The target is ribonuclease Z from an Oscillospiraceae bacterium.

Target sequence: MKMFICTDKNGGTAFADRRQSSDSAVRKKIFEITGGKPLYLNSYSAQQFEDKSGLIISEDFISNMHKGDFCFAENTCPDLSLFDELYIFNWNRNYPADKYFEPAPAFKRVKSEKFTGTSHDKITLTVYRREAK

Starting minibinder: GREELIEELTKEYEEMFSDMLKHLVKDYIKEEKKKGKFSEEKLEEFKKEIREAGKKNLVEYIKKKLSQ

Computed backbone of the complex, before any changes:
């Protein structure tokens, strides 16, 4: 399975069960990467999308996903053992955080790109893939 | 010294908290207006909730930085 997640510069992901920030350029990039495949997410995360088409909204979305499916995690972080690719959007700034995310050692960086956000000067997308063994 | 470092860390935290709070308030207003549930009273209650969480998180932020 494949996961999208957003972090601040220190790996923070959430504060008081809420996302630290959002950006329409990130949402656009997500759909460019999914290429028309469904995106699994909870109802909180779905609120930021105006067009709900292409979303599979479930509070327990991990249990409904299959191999190769995409999810977007914000205020919750699933068990990484189920995932083979990570798409990490870095805000390139710090926010308050009470939850943190870091790729497990088995995940290796395979590419990185920077793009201009709508409300952020620069956002860094880094793609990690679970090391084949 | 230590007191000056704590003041610097507090200022740093307050700046990033203020910036995050702007995003949280914008999202809150947008969603509550979509639902037809927005009120100024509820917005102030939301801000109060987030600020109370920020007070606790600031303490943890400072402890973490001082232990590094």

All structures and effects described here are computed predictions, and none has been measured in a binding experiment.

## Variant 1: Positions 49 and 64

The first variant carries E49→H + K64→R in the binder's second helix, where E49 makes no lasting contact and K64 grazes target Y100. Binding is predicted to be about unchanged, so the starting design remains the template, the best design so far. H49 brushes target A16, and R64 hydrogen-bonds to Y100. These contacts may be too peripheral to matter.

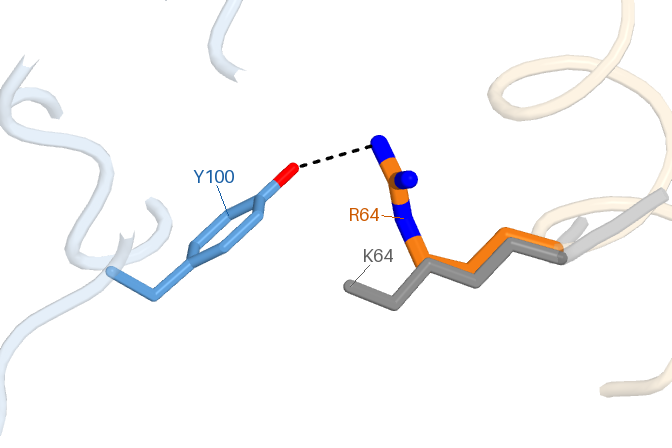
K64→R beside target Y100, with the old side chain gray, the new one orange and target residues blue. Throughout, dashed lines are the polar contacts of just the one model drawn; the discussion ignores those that don't recur across predictions.

## Variant 2: Positions 27 and 46

D27→T + F46→N replaces a first-helix salt bridge to target R19 and a second-helix ring resting on target R18. The variant is expected to be a weaker binder. T27 only skims target R19 and S22, while N46 hydrogen-bonds to R18. New polar contacts here and elsewhere apparently fail to repay the lost charge pair and aromatic surface.

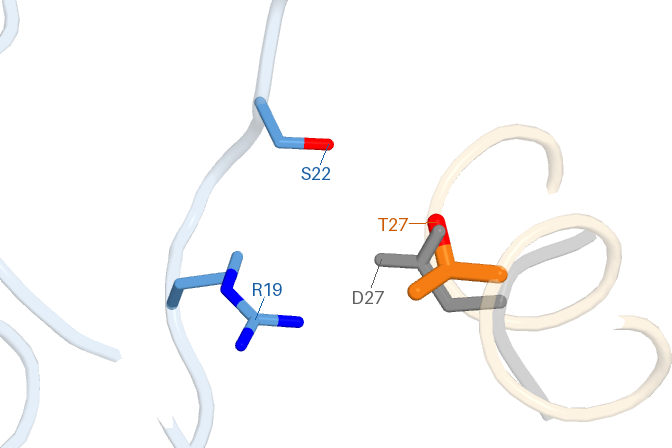
D27→T with target R19 and S22.

## Variant 3: Positions 46 and 49

F46→L + E49→D changes the ring against target R18 and shortens a noncontacting glutamate. The pair is expected to hurt considerably. L46 hardly reaches R18, and D49 touches nothing on the target. A flat ring probably suits arginine better than leucine does, although aspartate may also destabilize the helix.

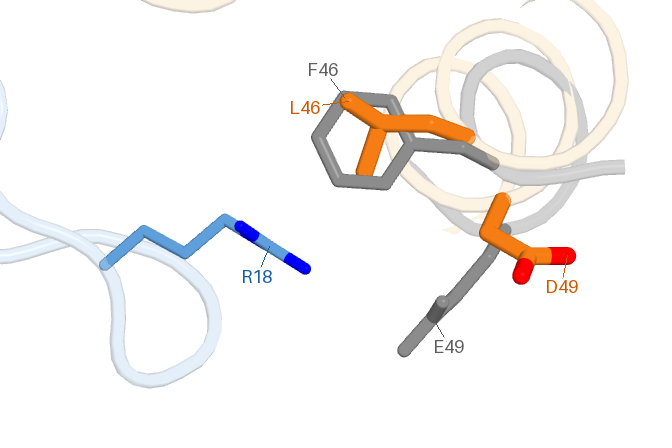
F46→L + E49→D with target R18.

## Variant 4: Positions 34 and 64

In K34→H + K64→F, the first lysine lies near the like charge of target K52, and the second grazes target Y100. The prediction comes out roughly level with the template. Neither new residue holds a contact, though binder E31 gains a salt bridge to target R18. The repulsion at position 34 seems to cost little.

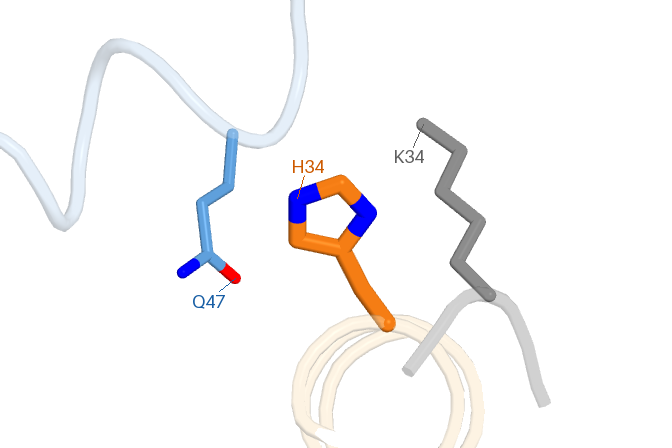
K34→H with target Q47.

## Variant 5: Positions 17 and 54

F17→L + G54→W alters both helices near target F15. Binder F17 lies against F15 and target P96, while G54 just reaches F15. This variant comes out far behind in the prediction. The binder shifts, neither new residue engages the target, and contacts from binder M20, L24 and D27 are lost. Losing the ring, crowding in a tryptophan, or both could be responsible.

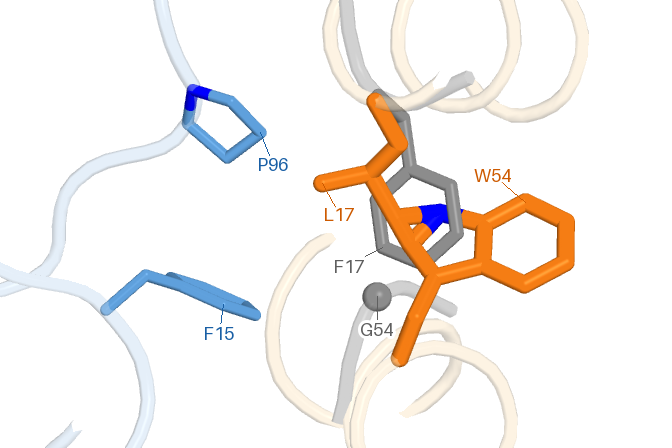
F17→L + G54→W with target F15 and P96.

## Variant 6: Positions 19 and 57

D19→M + N57→K replaces two polar residues. D19 forms a salt bridge with target R93, and N57, on the second helix, touches target F15 and hydrogen-bonds to the backbone of target A97. The combination is predicted to weaken binding sharply. M19 lies along target R93 and Y95, and K57 along target F15 and D98, but both polar links are gone. Surface contact alone may not replace them.

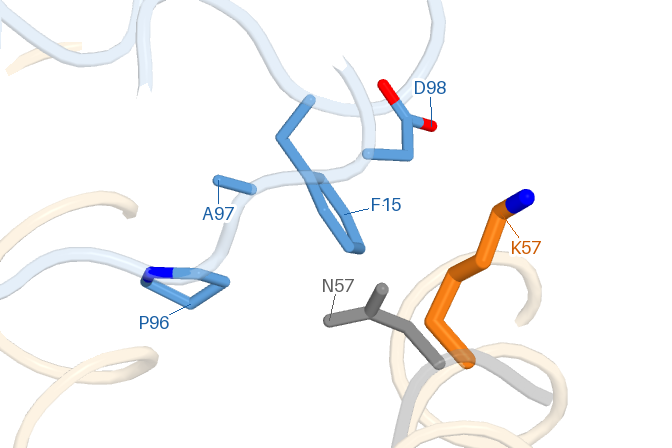
N57→K with target F15, P96, A97 and D98.

## Variant 7: Positions 19 and 20

D19→E + M20→L lengthens the acid paired with target R93 and replaces a methionine nestled among target F15, Q20 and P96. The variant is expected to be a stronger binder and becomes the template. E19 only brushes target R93 and Y95, so the salt bridge appears dispensable. L20 keeps all of methionine's partners. The less flexible leucine may fit this largely nonpolar site better, and glutamate favors helices more than aspartate does, but neither mutation is tested alone.

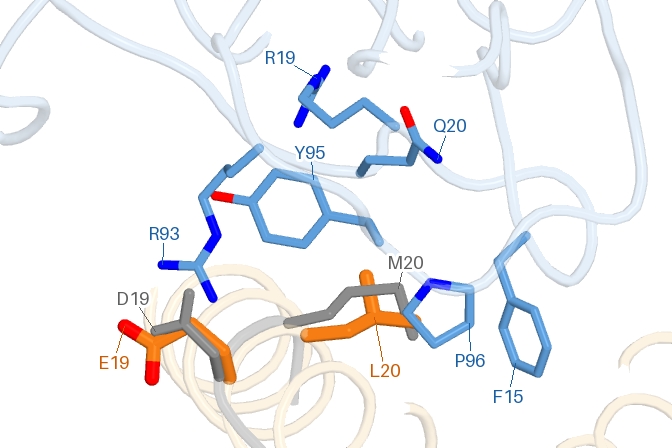
D19→E + M20→L with target F15, R19, Q20, R93, Y95 and P96.

## Variant 8: Positions 20 and 54

L20→F + G54→L enlarges the leucine among target F15, Q20 and P96, and the glycine at the edge of F15. These mutations are expected to hurt badly. F20 adds a contact with target Y95 and L54 meets F15 and P96, but binder Y13 and F17 lose their hold on the patch. The extra bulk seems to displace them.

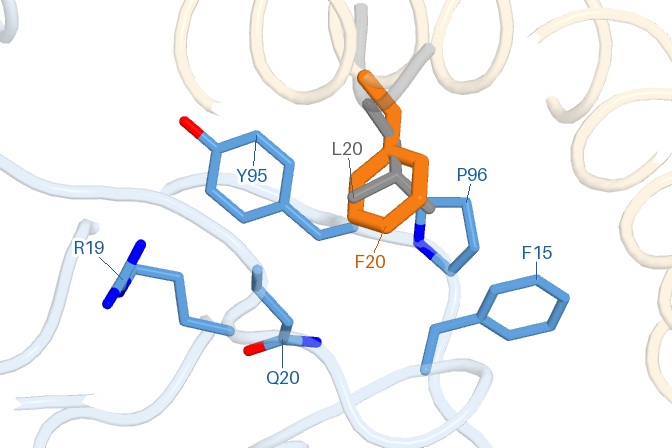
L20→F with target F15, R19, Q20, Y95 and P96.

## Variant 9: Positions 13 and 24

Y13→V + L24→S shrinks two first-helix residues, which rest on target P96 and R18, respectively. A much weaker binder is expected, and the prediction cannot place it reliably. Removing nonpolar surface at two separate points may leave too little to seat the helix.

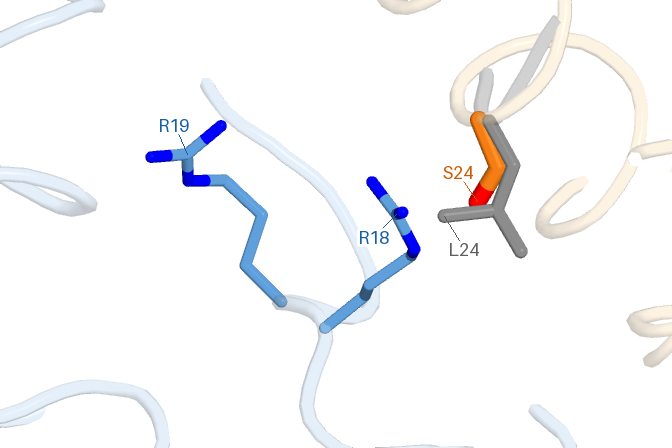
L24→S with target R18 and R19, the variant overlaid on the template's pose.

## Variant 10: Positions 23 and 30

H23→Q + K30→R lies along the first helix. H23 hydrogen-bonds to target S21 and touches target Y95, while K30 has no stable partner in this template. Little change in binding is predicted. Neither replacement engages the target, and the salt bridge from binder D27 to target R19 lapses, suggesting that these polar contacts are not essential.

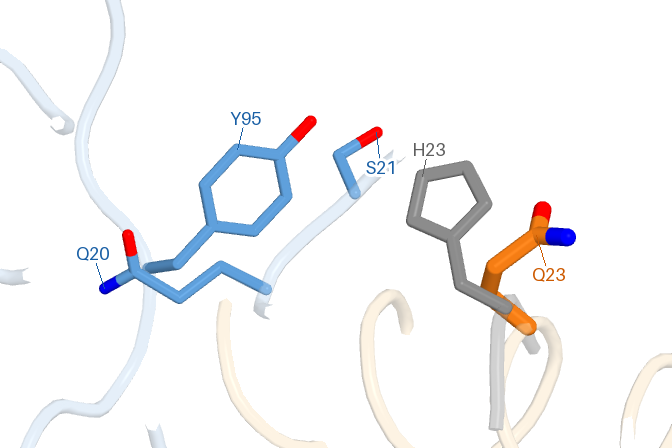
H23→Q with target Q20, S21 and Y95.

## Variant 11: Positions 31 and 57

E31→D + N57→T shortens the first-helix glutamate against target Q47 and replaces the asparagine bonded to the backbone of target A97. The prediction puts this variant well behind. D31 scarcely reaches Q47, and T57 still touches target F15 but loses the hydrogen bond. That loss, shared with variant 6, is a plausible cause, though D31 may contribute.

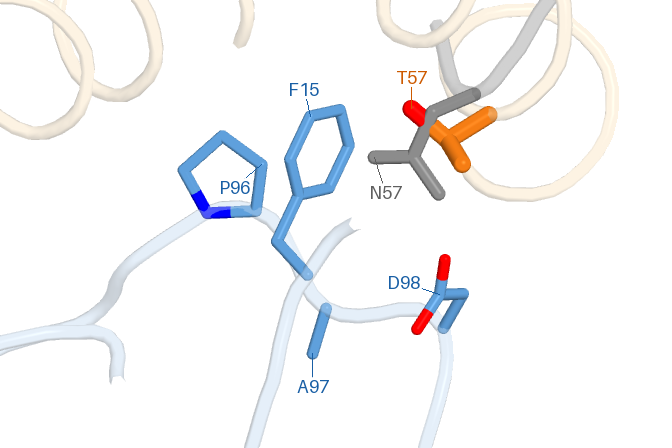
N57→T with target F15, P96, A97 and D98.

## Variant 12: Positions 17 and 30

F17→N + K30→S exchanges the ring on target F15 and P96, and a lysine without a firm partner, for small polar residues. Binding is predicted to weaken greatly, and no dependable binding position emerges. Together with variant 5, this suggests that the nonpolar patch needs the ring at position 17.

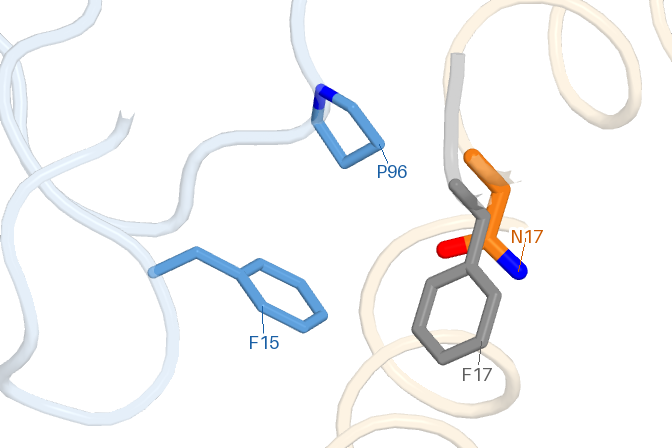
F17→N with target F15 and P96.

## Variant 13: Positions 57 and 64

N57→H + K64→L again replaces the hydrogen-bond partner of target A97, along with the lysine near target Y100. The pair is expected neither to help nor to hurt appreciably. H57 keeps the backbone bond and touches target F15 and P96, while L64 makes no lasting contact. Of the replacements at 57, only histidine preserves both the bond and predicted binding, which suggests that the bond matters.

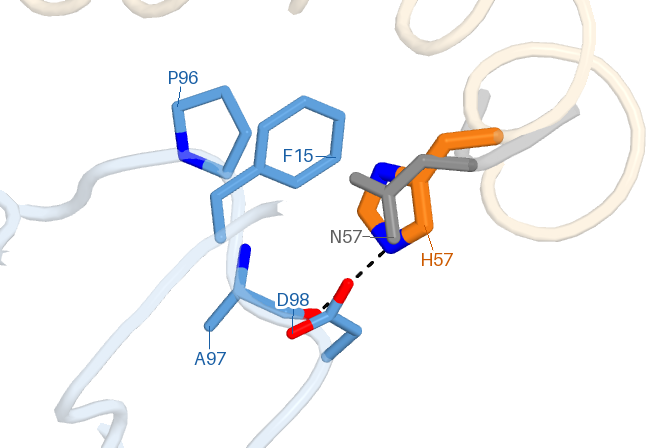
N57→H with target F15, P96, A97 and D98.

## Variant 14: Positions 13 and 24

Y13→L + L24→Q revisits the residues lying against target P96 and R18. The variant comes out far behind in the prediction. Yet L13 still meets P96, and Q24 still meets R18 while adding hydrogen bonds to the backbone of target F15 and R19. The contacts do not explain the drop, though burying a polar amide or losing the tyrosine ring might.

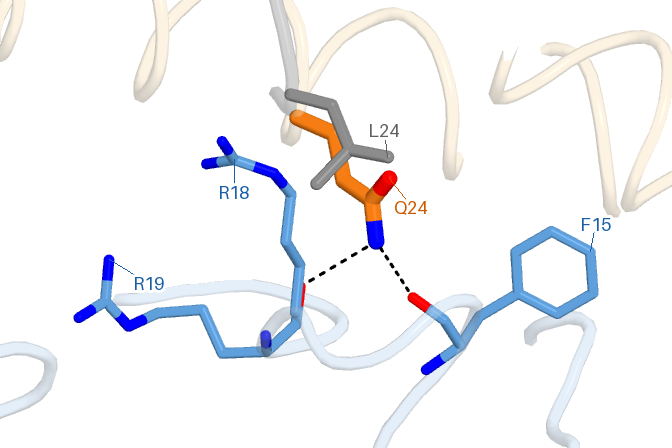
L24→Q with target F15, R18 and R19.

## Variant 15: Positions 20 and 53

L20→I + A53→L changes the leucine among target F15, Q20 and P96, and a second-helix alanine against F15. Predicted binding stays about the same. I20 keeps leucine's partners, whereas L53 only skims target F15 and A16. Position 20 seems to tolerate a different shape at the same size.

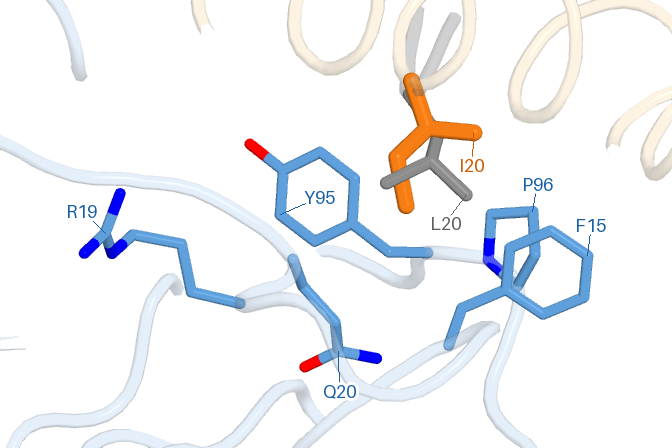
L20→I with target F15, R19, Q20, Y95 and P96.

## Variant 16: Positions 24 and 30

L24→D + K30→R puts an acid in place of the leucine on target R18 and swaps an unengaged lysine for arginine. The pair is predicted to weaken binding severely, leaving the binder's placement uncertain. Since R30 is tolerated in variant 10, D24 is the likelier cause. Despite its charge, R18 seems to favor a nonpolar neighbor here, consistent with variants 9 and 14.

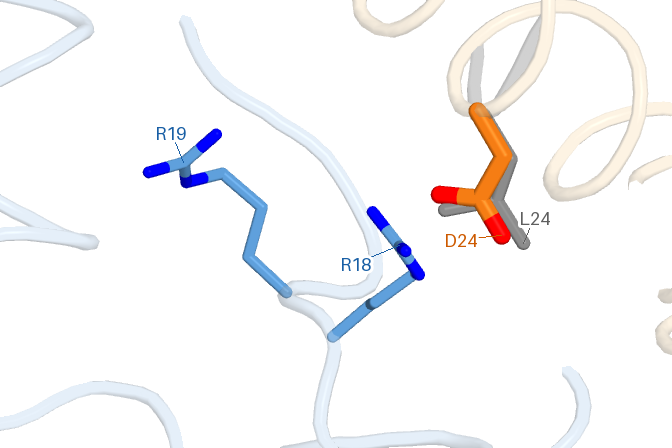
L24→D with target R18 and R19, the variant overlaid on the template's pose.

## Variant 17: Positions 28 and 53

Y28→F + A53→V removes the hydroxyl from a noncontacting first-helix tyrosine and enlarges the alanine against target F15. The pair is expected to help, and both mutations enter the template. V53 sits against target F15 and A16, and binder H23 gains a hydrogen bond to the backbone of target Q20. Valine may fill this space better than alanine or leucine. F28 stays off the target, but could contribute through the binder's own fold.

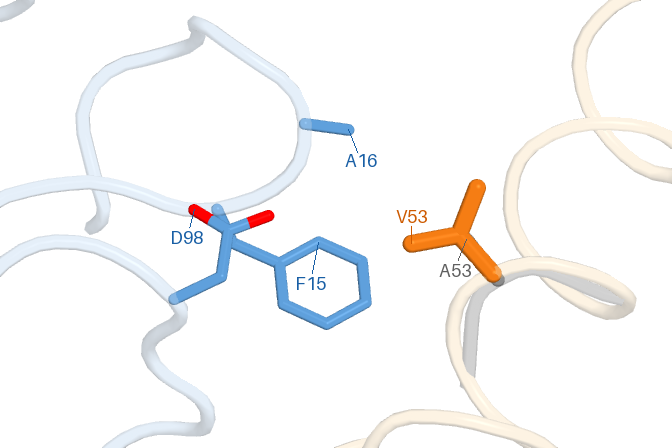
A53→V with target F15, A16 and D98.

## What the predictions favor

The best design carries D19→E + M20→L + Y28→F + A53→V and is expected to be a much stronger binder than the starting one.

Final sequence: GREELIEELTKEYEEMFSELLKHLVKDFIKEEKKKGKFSEEKLEEFKKEIREVGKKNLVEYIKKKLSQ

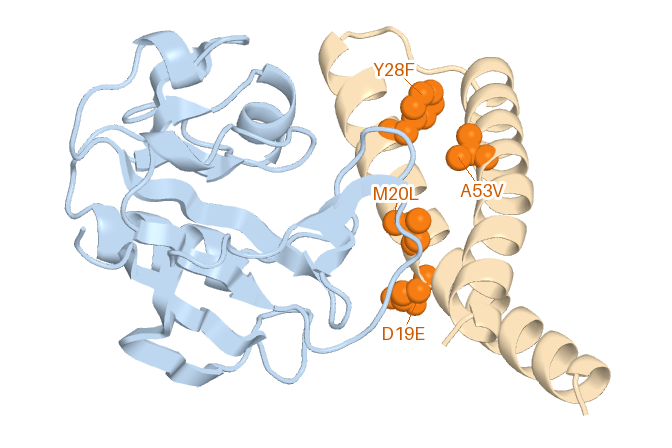
The whole final complex, with the target pale blue, the binder pale orange and side chains that differ from the start as orange spheres.

The predictions favor close nonpolar cover of the target's loop residues F15 and P96. On the binder, this means rings at 13 and 17, a leucine-sized side chain at 20 and valine at 53, with M16 lying along target N94 to P96. Target R18 is best met by binder L24 and F46. Binder position 57 calls for a side chain that can hydrogen-bond to the backbone of target A97, such as asparagine or histidine.

Binder positions 23, 30, 34 and 64 appear more forgiving, and extra polar contacts alone bring no reliable predicted gain. Because the mutations come in pairs, individual roles remain inferences. The changes to avoid are polar residues at 24, loss of the rings at 13, 17 or 46, loss of the backbone bond at 57, and added bulk at 20 and 54 that crowds the patch around target F15.